Tuning a small helical binder against FliE

The target is the flagellar hook-basal body complex protein FliE, from unclassified Eubacteriales.

Target sequence: MAISPIGRVNEIYKQTSQALKGTSNDGDNDTGAFKMLFDAAKNVAYDTTKLQNIAENTTTDFVTGKIDNIHKVLIDQEKANVALQFTVELRNKAIDAYKEIMRLQM

Starting binder sequence: SSKKDEALIKLLEAIREVIGDYGERLEEIEEETDDDDDDDEWDEFIESILNLAENVADEVRELREELE

Backbone model:
């Protein structure tokens, strides 16, 4: 693999930043964009739950002696923690977007 | 609708910042993960983030095309 998946995330972040500075007053499909954000947040949350289950299993396996690799326990725990933090932040942004649109409709 | 567009832009910028803030942490985790570890669930999480970033970029591109 020449480029890691995370390197692709950073590249898309930079491309999105450049694209956003050209946005003006003509956008019209705001509900669709926020639904896309909510759907993406749900997918990330689902994946995060799986990672939390993995971290619990790896921790149990280490404590019961099925594995003796503390590095794997620490990595699986960090994966679960990062995924949770990202999911919470993403969900909060999606909720903020929905609240802003509802406020403007009032 | 321009106020809804302004709100959308601000929130997309905030989401972009979250993705950027976590990029280095995610990359450090990948470097510390053994190649022999089978972690399909981590790959799914990363793919979900990539899908989110692509959807954000697509939405912005569509808005820019309407400005022509």
């Amino acid at each position: 693999m020449a480029i890691s998946p995370i390197g692709r995330v950073n590249e898309i972040y930079k491309q999105t930043s450049q694209a956003l500075k050209g946005t003006s007053n003509d956008g019209d499909n705001d509900t669709g964009a926020f639904k896309m954000l909510f759907d993406a947040a749900k997918n990330v949350a689902y994946d995060t739950t799986k990672l939390q289950n993995i971290a619990e299993n790896t921790t149990t396996d280490f404590v019961t002696g099925k594995i003796d690799n503390i590095h794997k326990v620490l990595i699986d725990q960090e994966k679960a923690n990062v995924a949770l933090q990202f999911t919470v932040e993403l969900r909060n942004k999606a909720i903020d977007a929905y609240k802003e649109i509802m406020r403007l409709q009032m | 609708s321009s106020k809804k567009d302004e709100a959308l832009i601000k929130l997309l910028e905030a989401i972009r910042e979250v993705i950027g803030d976590y990029g280095e942490r995610l990359e450090e985790i990948e470097e510390e993960t053994d190649d022999d570890d089978d972690d399909d669930e981590w790959d799914e999480f990363i793919e979900s983030i990539l899908n989110l970033a692509e959807n954000v970029a697509d939405e912005v591109r569509e808005l820019r095309e309407e400005l022509e």

All structures and binding effects described here are predicted by computation, and none is measured.

The starting binder serves as the reference, the best design so far. The first mutant combines L12I and F45G. Binder L12 rests on target L20, while F45, in the second helix, lies against target V44, D47, L51, A83 and F86. After these edits, the binder is predicted to bind far more loosely, and no reliable complex emerges. Glycine removes a large hydrophobic side chain and destabilizes helices, making F45G the likelier cause, although the edits are not tested separately.

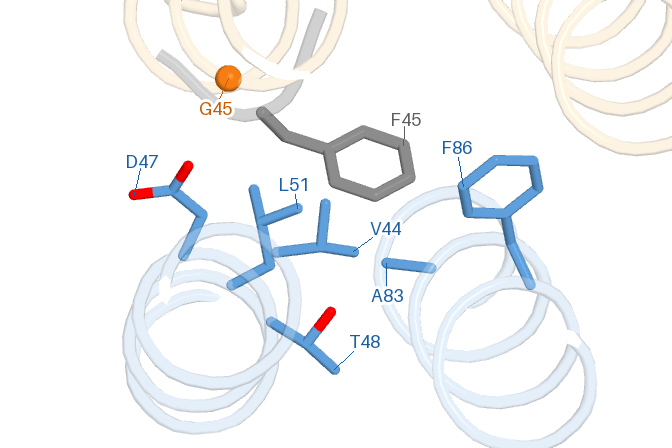
F45G overlaid on the reference near target V44, D47, L51, A83 and F86, with the old side chain gray, the new one orange and target residues blue. Each close-up shows one of several predicted models, with close polar atoms joined by dashes; the text counts only contacts that most of the models share.

The edit L11F enlarges a first-helix leucine that touches target F34 and A97. Against the reference, its predicted binding is about equivalent. The ring keeps both partners and adds target L37 and A94, suggesting that this hydrophobic patch has room to spare but does not reward filling it. The edit is dropped.

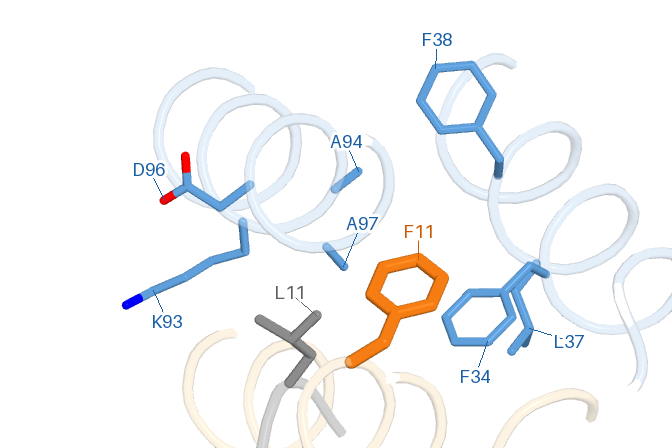
L11F with target F34, L37, A94 and A97.

Binder L26, also in the first helix, sits against target I6 and V82, and the next mutant is L26P. This form is predicted to grip the target far less tightly, with no dependable placement of the binder. Proline lacks a backbone amide hydrogen, so it probably disrupts the helix as well as giving up the leucine's packing.

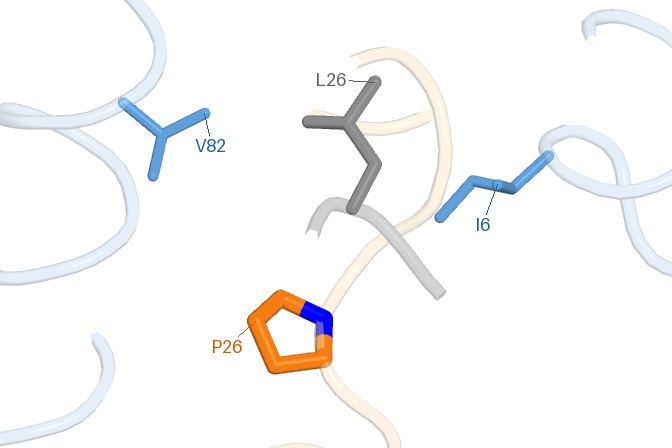
L26P overlaid on the reference near target I6 and V82.

W42F and N55V come together in the second helix, where W42 touches target L51 and K79, and N55 touches target M36. As modelled, the pair leaves the binder holding about as tightly. F42 keeps the tryptophan's partners, and V55 adds target L37 to M36. A smaller ring appears adequate at position 42, and the reference stands.

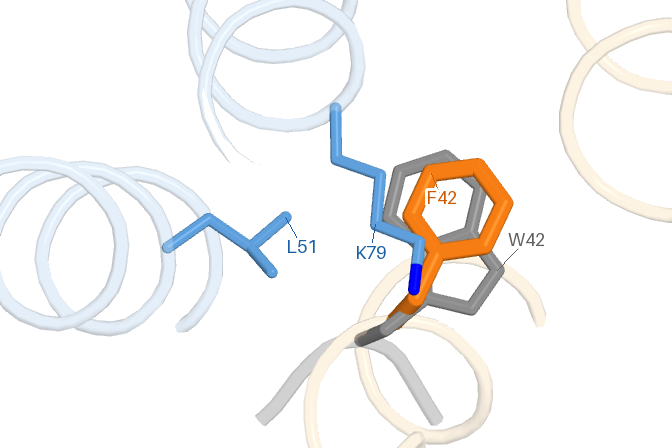
W42F with target L51 and K79.

S2E puts an acid near the binder's N-terminus, replacing a serine that touches target N25. After this edit, the binder is expected to bind as before. E2 finds no lasting partner, so the serine's contact seems dispensable. The edit is not kept.

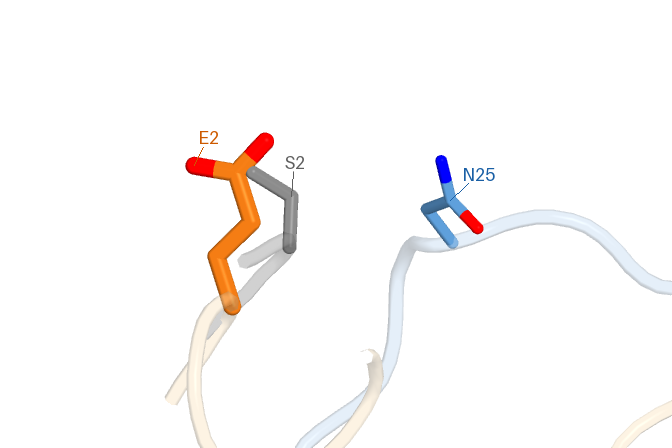
S2E with target N25.

D37E lengthens an acid in the binder's connecting loop that only grazes target K72. The mutant's computed binding is comparable to that of the reference. E37 forms a salt bridge with K72, and binder K4 gains one with target D30. Such pairs may add little because charged groups already interact well with water. D37 stays.

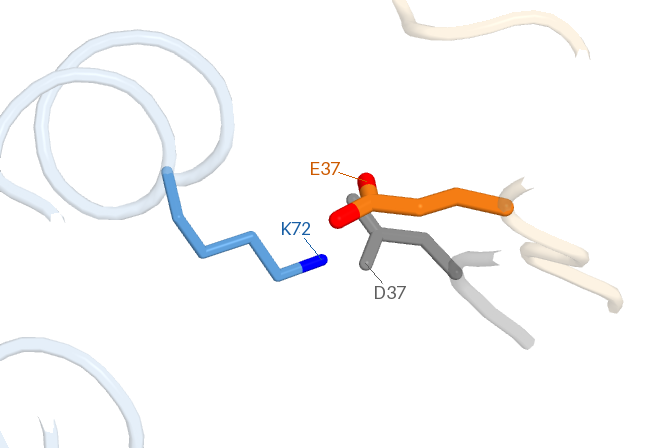
D37E with target K72.

E44D shortens a second-helix acid that bridges to target K50 while lying close to the like charge of target D47. This form is expected to grip about as tightly. D44 preserves both the attraction and the repulsion, which likely explains the tie, and the reference is unchanged.

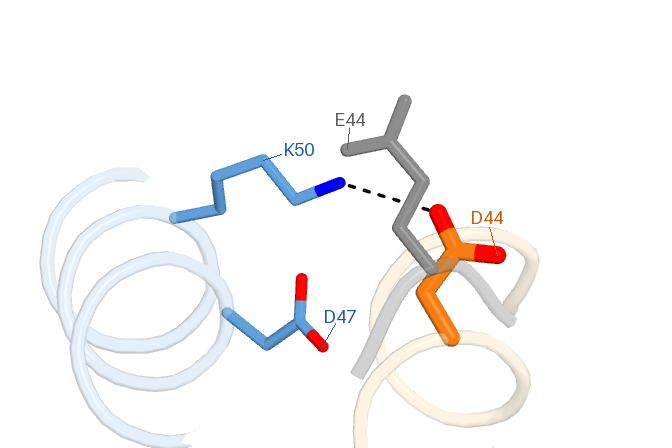
E44D with target D47 and K50.

The next mutant pairs V18Y with E41D. Binder V18, in the first helix, touches target F86 and E89, and E41, in the second, lies along target K50 and I54. These edits are predicted to leave the binder holding the target less tightly. Y18 adds target K93, whereas the shorter D41 loses K50. The tyrosine may be too bulky or the aspartate too short, and the mutant cannot distinguish these explanations. Both are discarded.

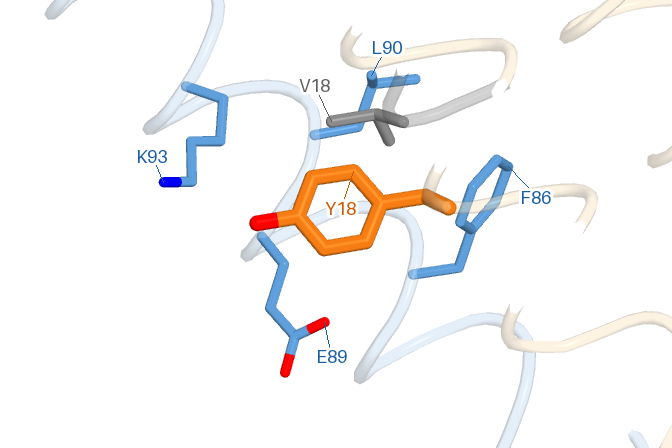
V18Y with target F86, E89, L90 and K93.

S2R and E66R place arginines at opposite ends of the binder chain. S2 touches target N25, and E66 brushes target D26. After these edits, the binder is predicted to bind far more tightly, and this mutant becomes the reference. R2 has no consistent partner and R66 only skims target D26 and N29, while binder L8 gains target D30 and I101. These contacts hardly explain so large a change. Added positive charge may suit the acidic stretch around target D26 and D30, but neither edit can be credited alone.

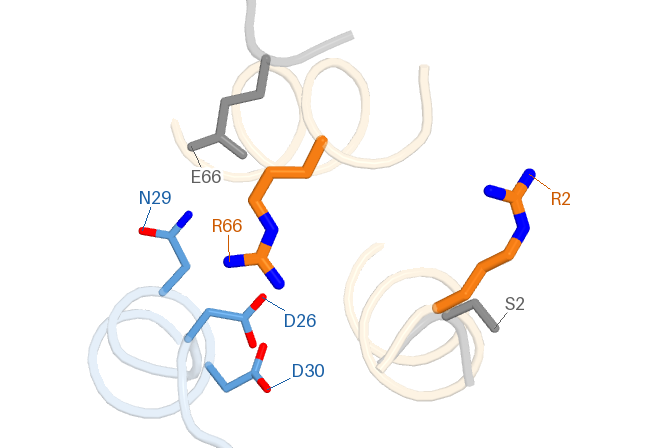
E66R and S2R, with target D26, N29 and D30.

With both arginines carried forward, K4Q neutralizes a first-helix lysine that now touches target Q105. Its predicted binding is much the same as the reference's. Q4 makes only glancing contact with target D30, I101, L104 and Q105, so this particular charge seems unnecessary. The edit is set aside.

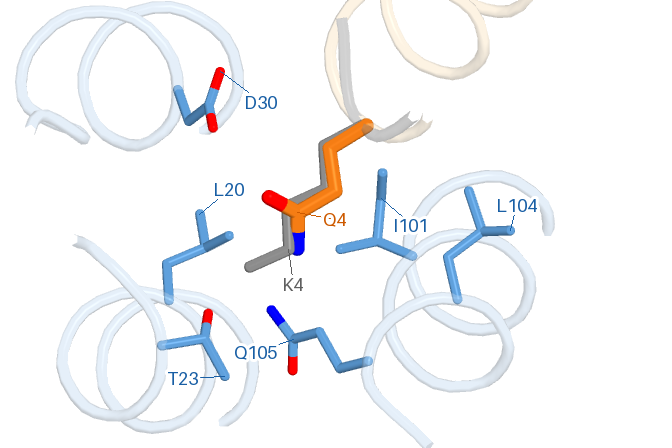
K4Q with target D30, I101, L104 and Q105.

Y22W enlarges a first-helix ring that lies against target V82, Q85, F86 and E89 and hydrogen-bonds to the backbone of Q85. The tryptophan form is predicted to grip less tightly and is dropped. W22 still meets V82, Q85 and F86, but trades the backbone bond for a hydrogen bond to E89. The larger ring may fit this surface less well.

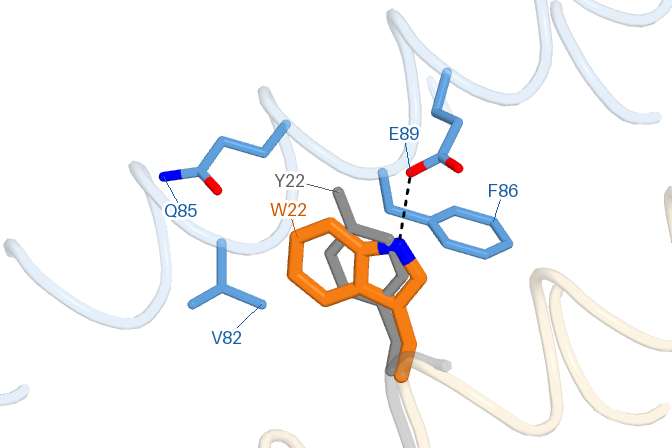
Y22W with target V82, Q85, F86 and E89.

Y22N replaces the same tyrosine, and its contacts from target V82 to E89, with a small polar residue. As modelled, this leaves the binder holding the target far less tightly. N22 also hydrogen-bonds to target E89, but of the old packing only F86 remains. Together, the two substitutions suggest that aromatic coverage matters most here and that tyrosine has the better shape. Y22 stays.

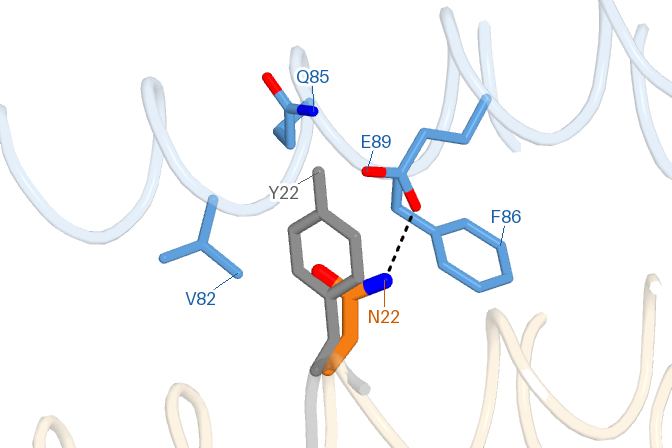
Y22N with target V82, Q85, F86 and E89.

S1A and E41Q follow. Binder S1 has no lasting contact, and E41 lies along target K50 and I54. After these edits, the binder is predicted to bind more loosely, so neither is kept. A1 remains free, and Q41 adds target L51, while binder L8 loses target I101 and binder I15 loses target K93. Removing a negative charge beside K50 is a plausible cause, though the paired edit leaves this uncertain.

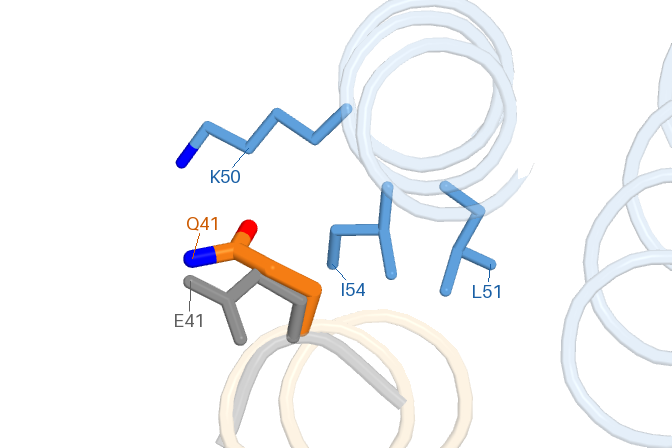
E41Q with target K50, L51 and I54.

N55Y and E62V alter the second helix, where N55 touches target M36 and E62 just reaches target N29. Compared with the reference, the mutant's modelled binding is about equal. Y55 covers target A33 as well as M36, and V62 has no stable partner. As with valine earlier, extra contact at position 55 brings no evident benefit, and the edits are dropped.

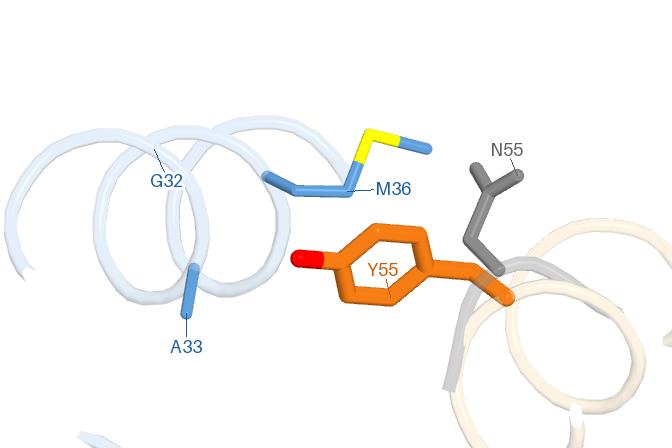
N55Y with target G32, A33 and M36.

W42F now appears alone, replacing the tryptophan that rests on target L51 and K79. This form is expected to grip just about as tightly. F42 keeps both partners and adds target V82, though a few contacts elsewhere lapse. Either ring seems to serve here, and the reference retains W42.

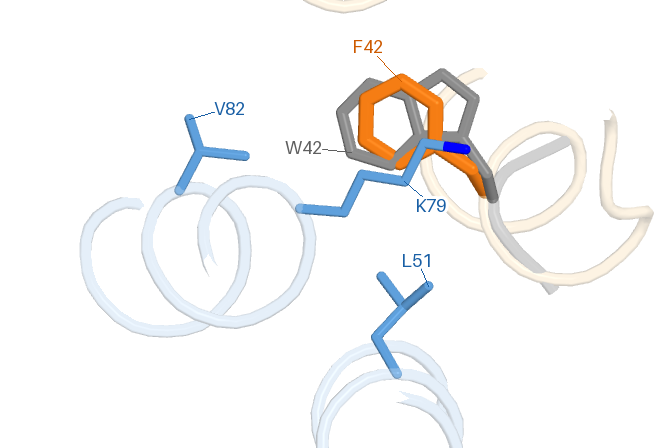
W42F with target L51, K79 and V82.

V18L lengthens the binder valine that, in the current reference, touches target F86, E89 and K93. The edit is predicted to leave the binder holding the target more tightly, and the mutant becomes the reference. L18 keeps those partners and reaches target L90, although binder Y22 loses its backbone hydrogen bond and binder L8 loses target F34. Leucine likely fills this hydrophobic space better than valine, without tyrosine's bulk, and it also suits a helix better.

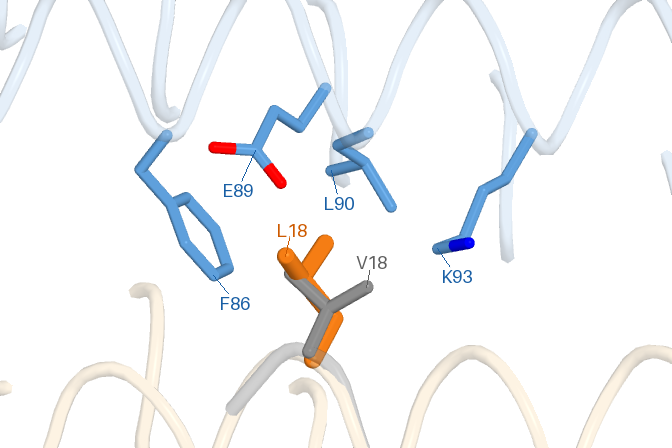
V18L with target F86, E89, L90 and K93.

E68D shortens the binder's C-terminal residue, which has no persistent target contact. After this edit, the binder is expected to bind as before. D68 is equally unengaged and carries the same charge, so little change is unsurprising. The edit is not kept.

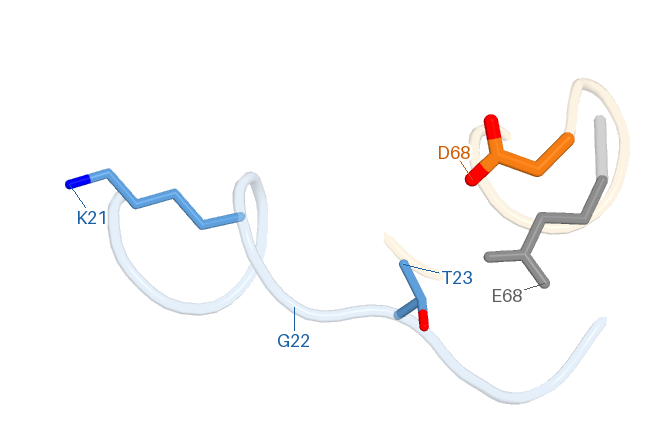
E68D with target K21, G22 and T23.

The best design overall carries S2R, V18L and E66R. It has a confidently modelled interface and is predicted to bind far better than the starting binder.

Final binder sequence: SRKKDEALIKLLEAIRELIGDYGERLEEIEEETDDDDDDDEWDEFIESILNLAENVADEVRELRERLE

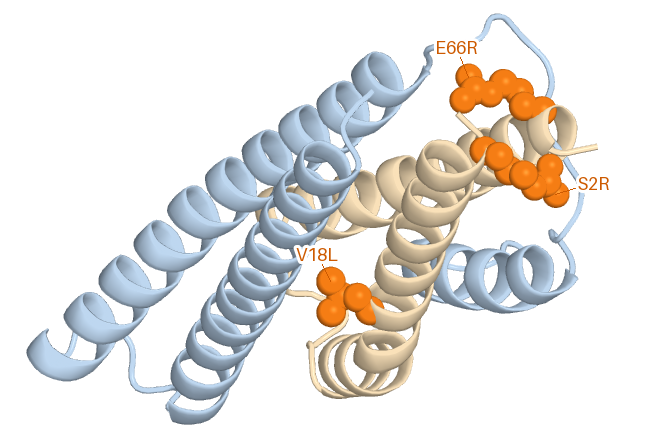
The final complex, with the target pale blue, the binder pale orange and the side chains changed by S2R, V18L and E66R as orange spheres.

The predictions favor two intact helices presenting hydrophobic side chains to the target surface around V82, F86 and L90. On the binder, they favor leucine at 18, tyrosine at 22 and leucine at 26, and probably a large hydrophobic residue such as phenylalanine at 45. Position 11 accepts leucine or phenylalanine, and position 42 accepts tryptophan or phenylalanine. Arginines at 2 and 66 are favored as a pair, and glutamate at 41, beside target K50, is the safest choice, although it was only changed alongside other edits.

The predictions argue against proline at 26, against tryptophan and especially asparagine at 22, and, less certainly, against glycine at 45 and tyrosine at 18. An extra salt bridge from the loop or more contact at position 55 brings no predicted gain, so a new contact alone is a poor guide to improvement.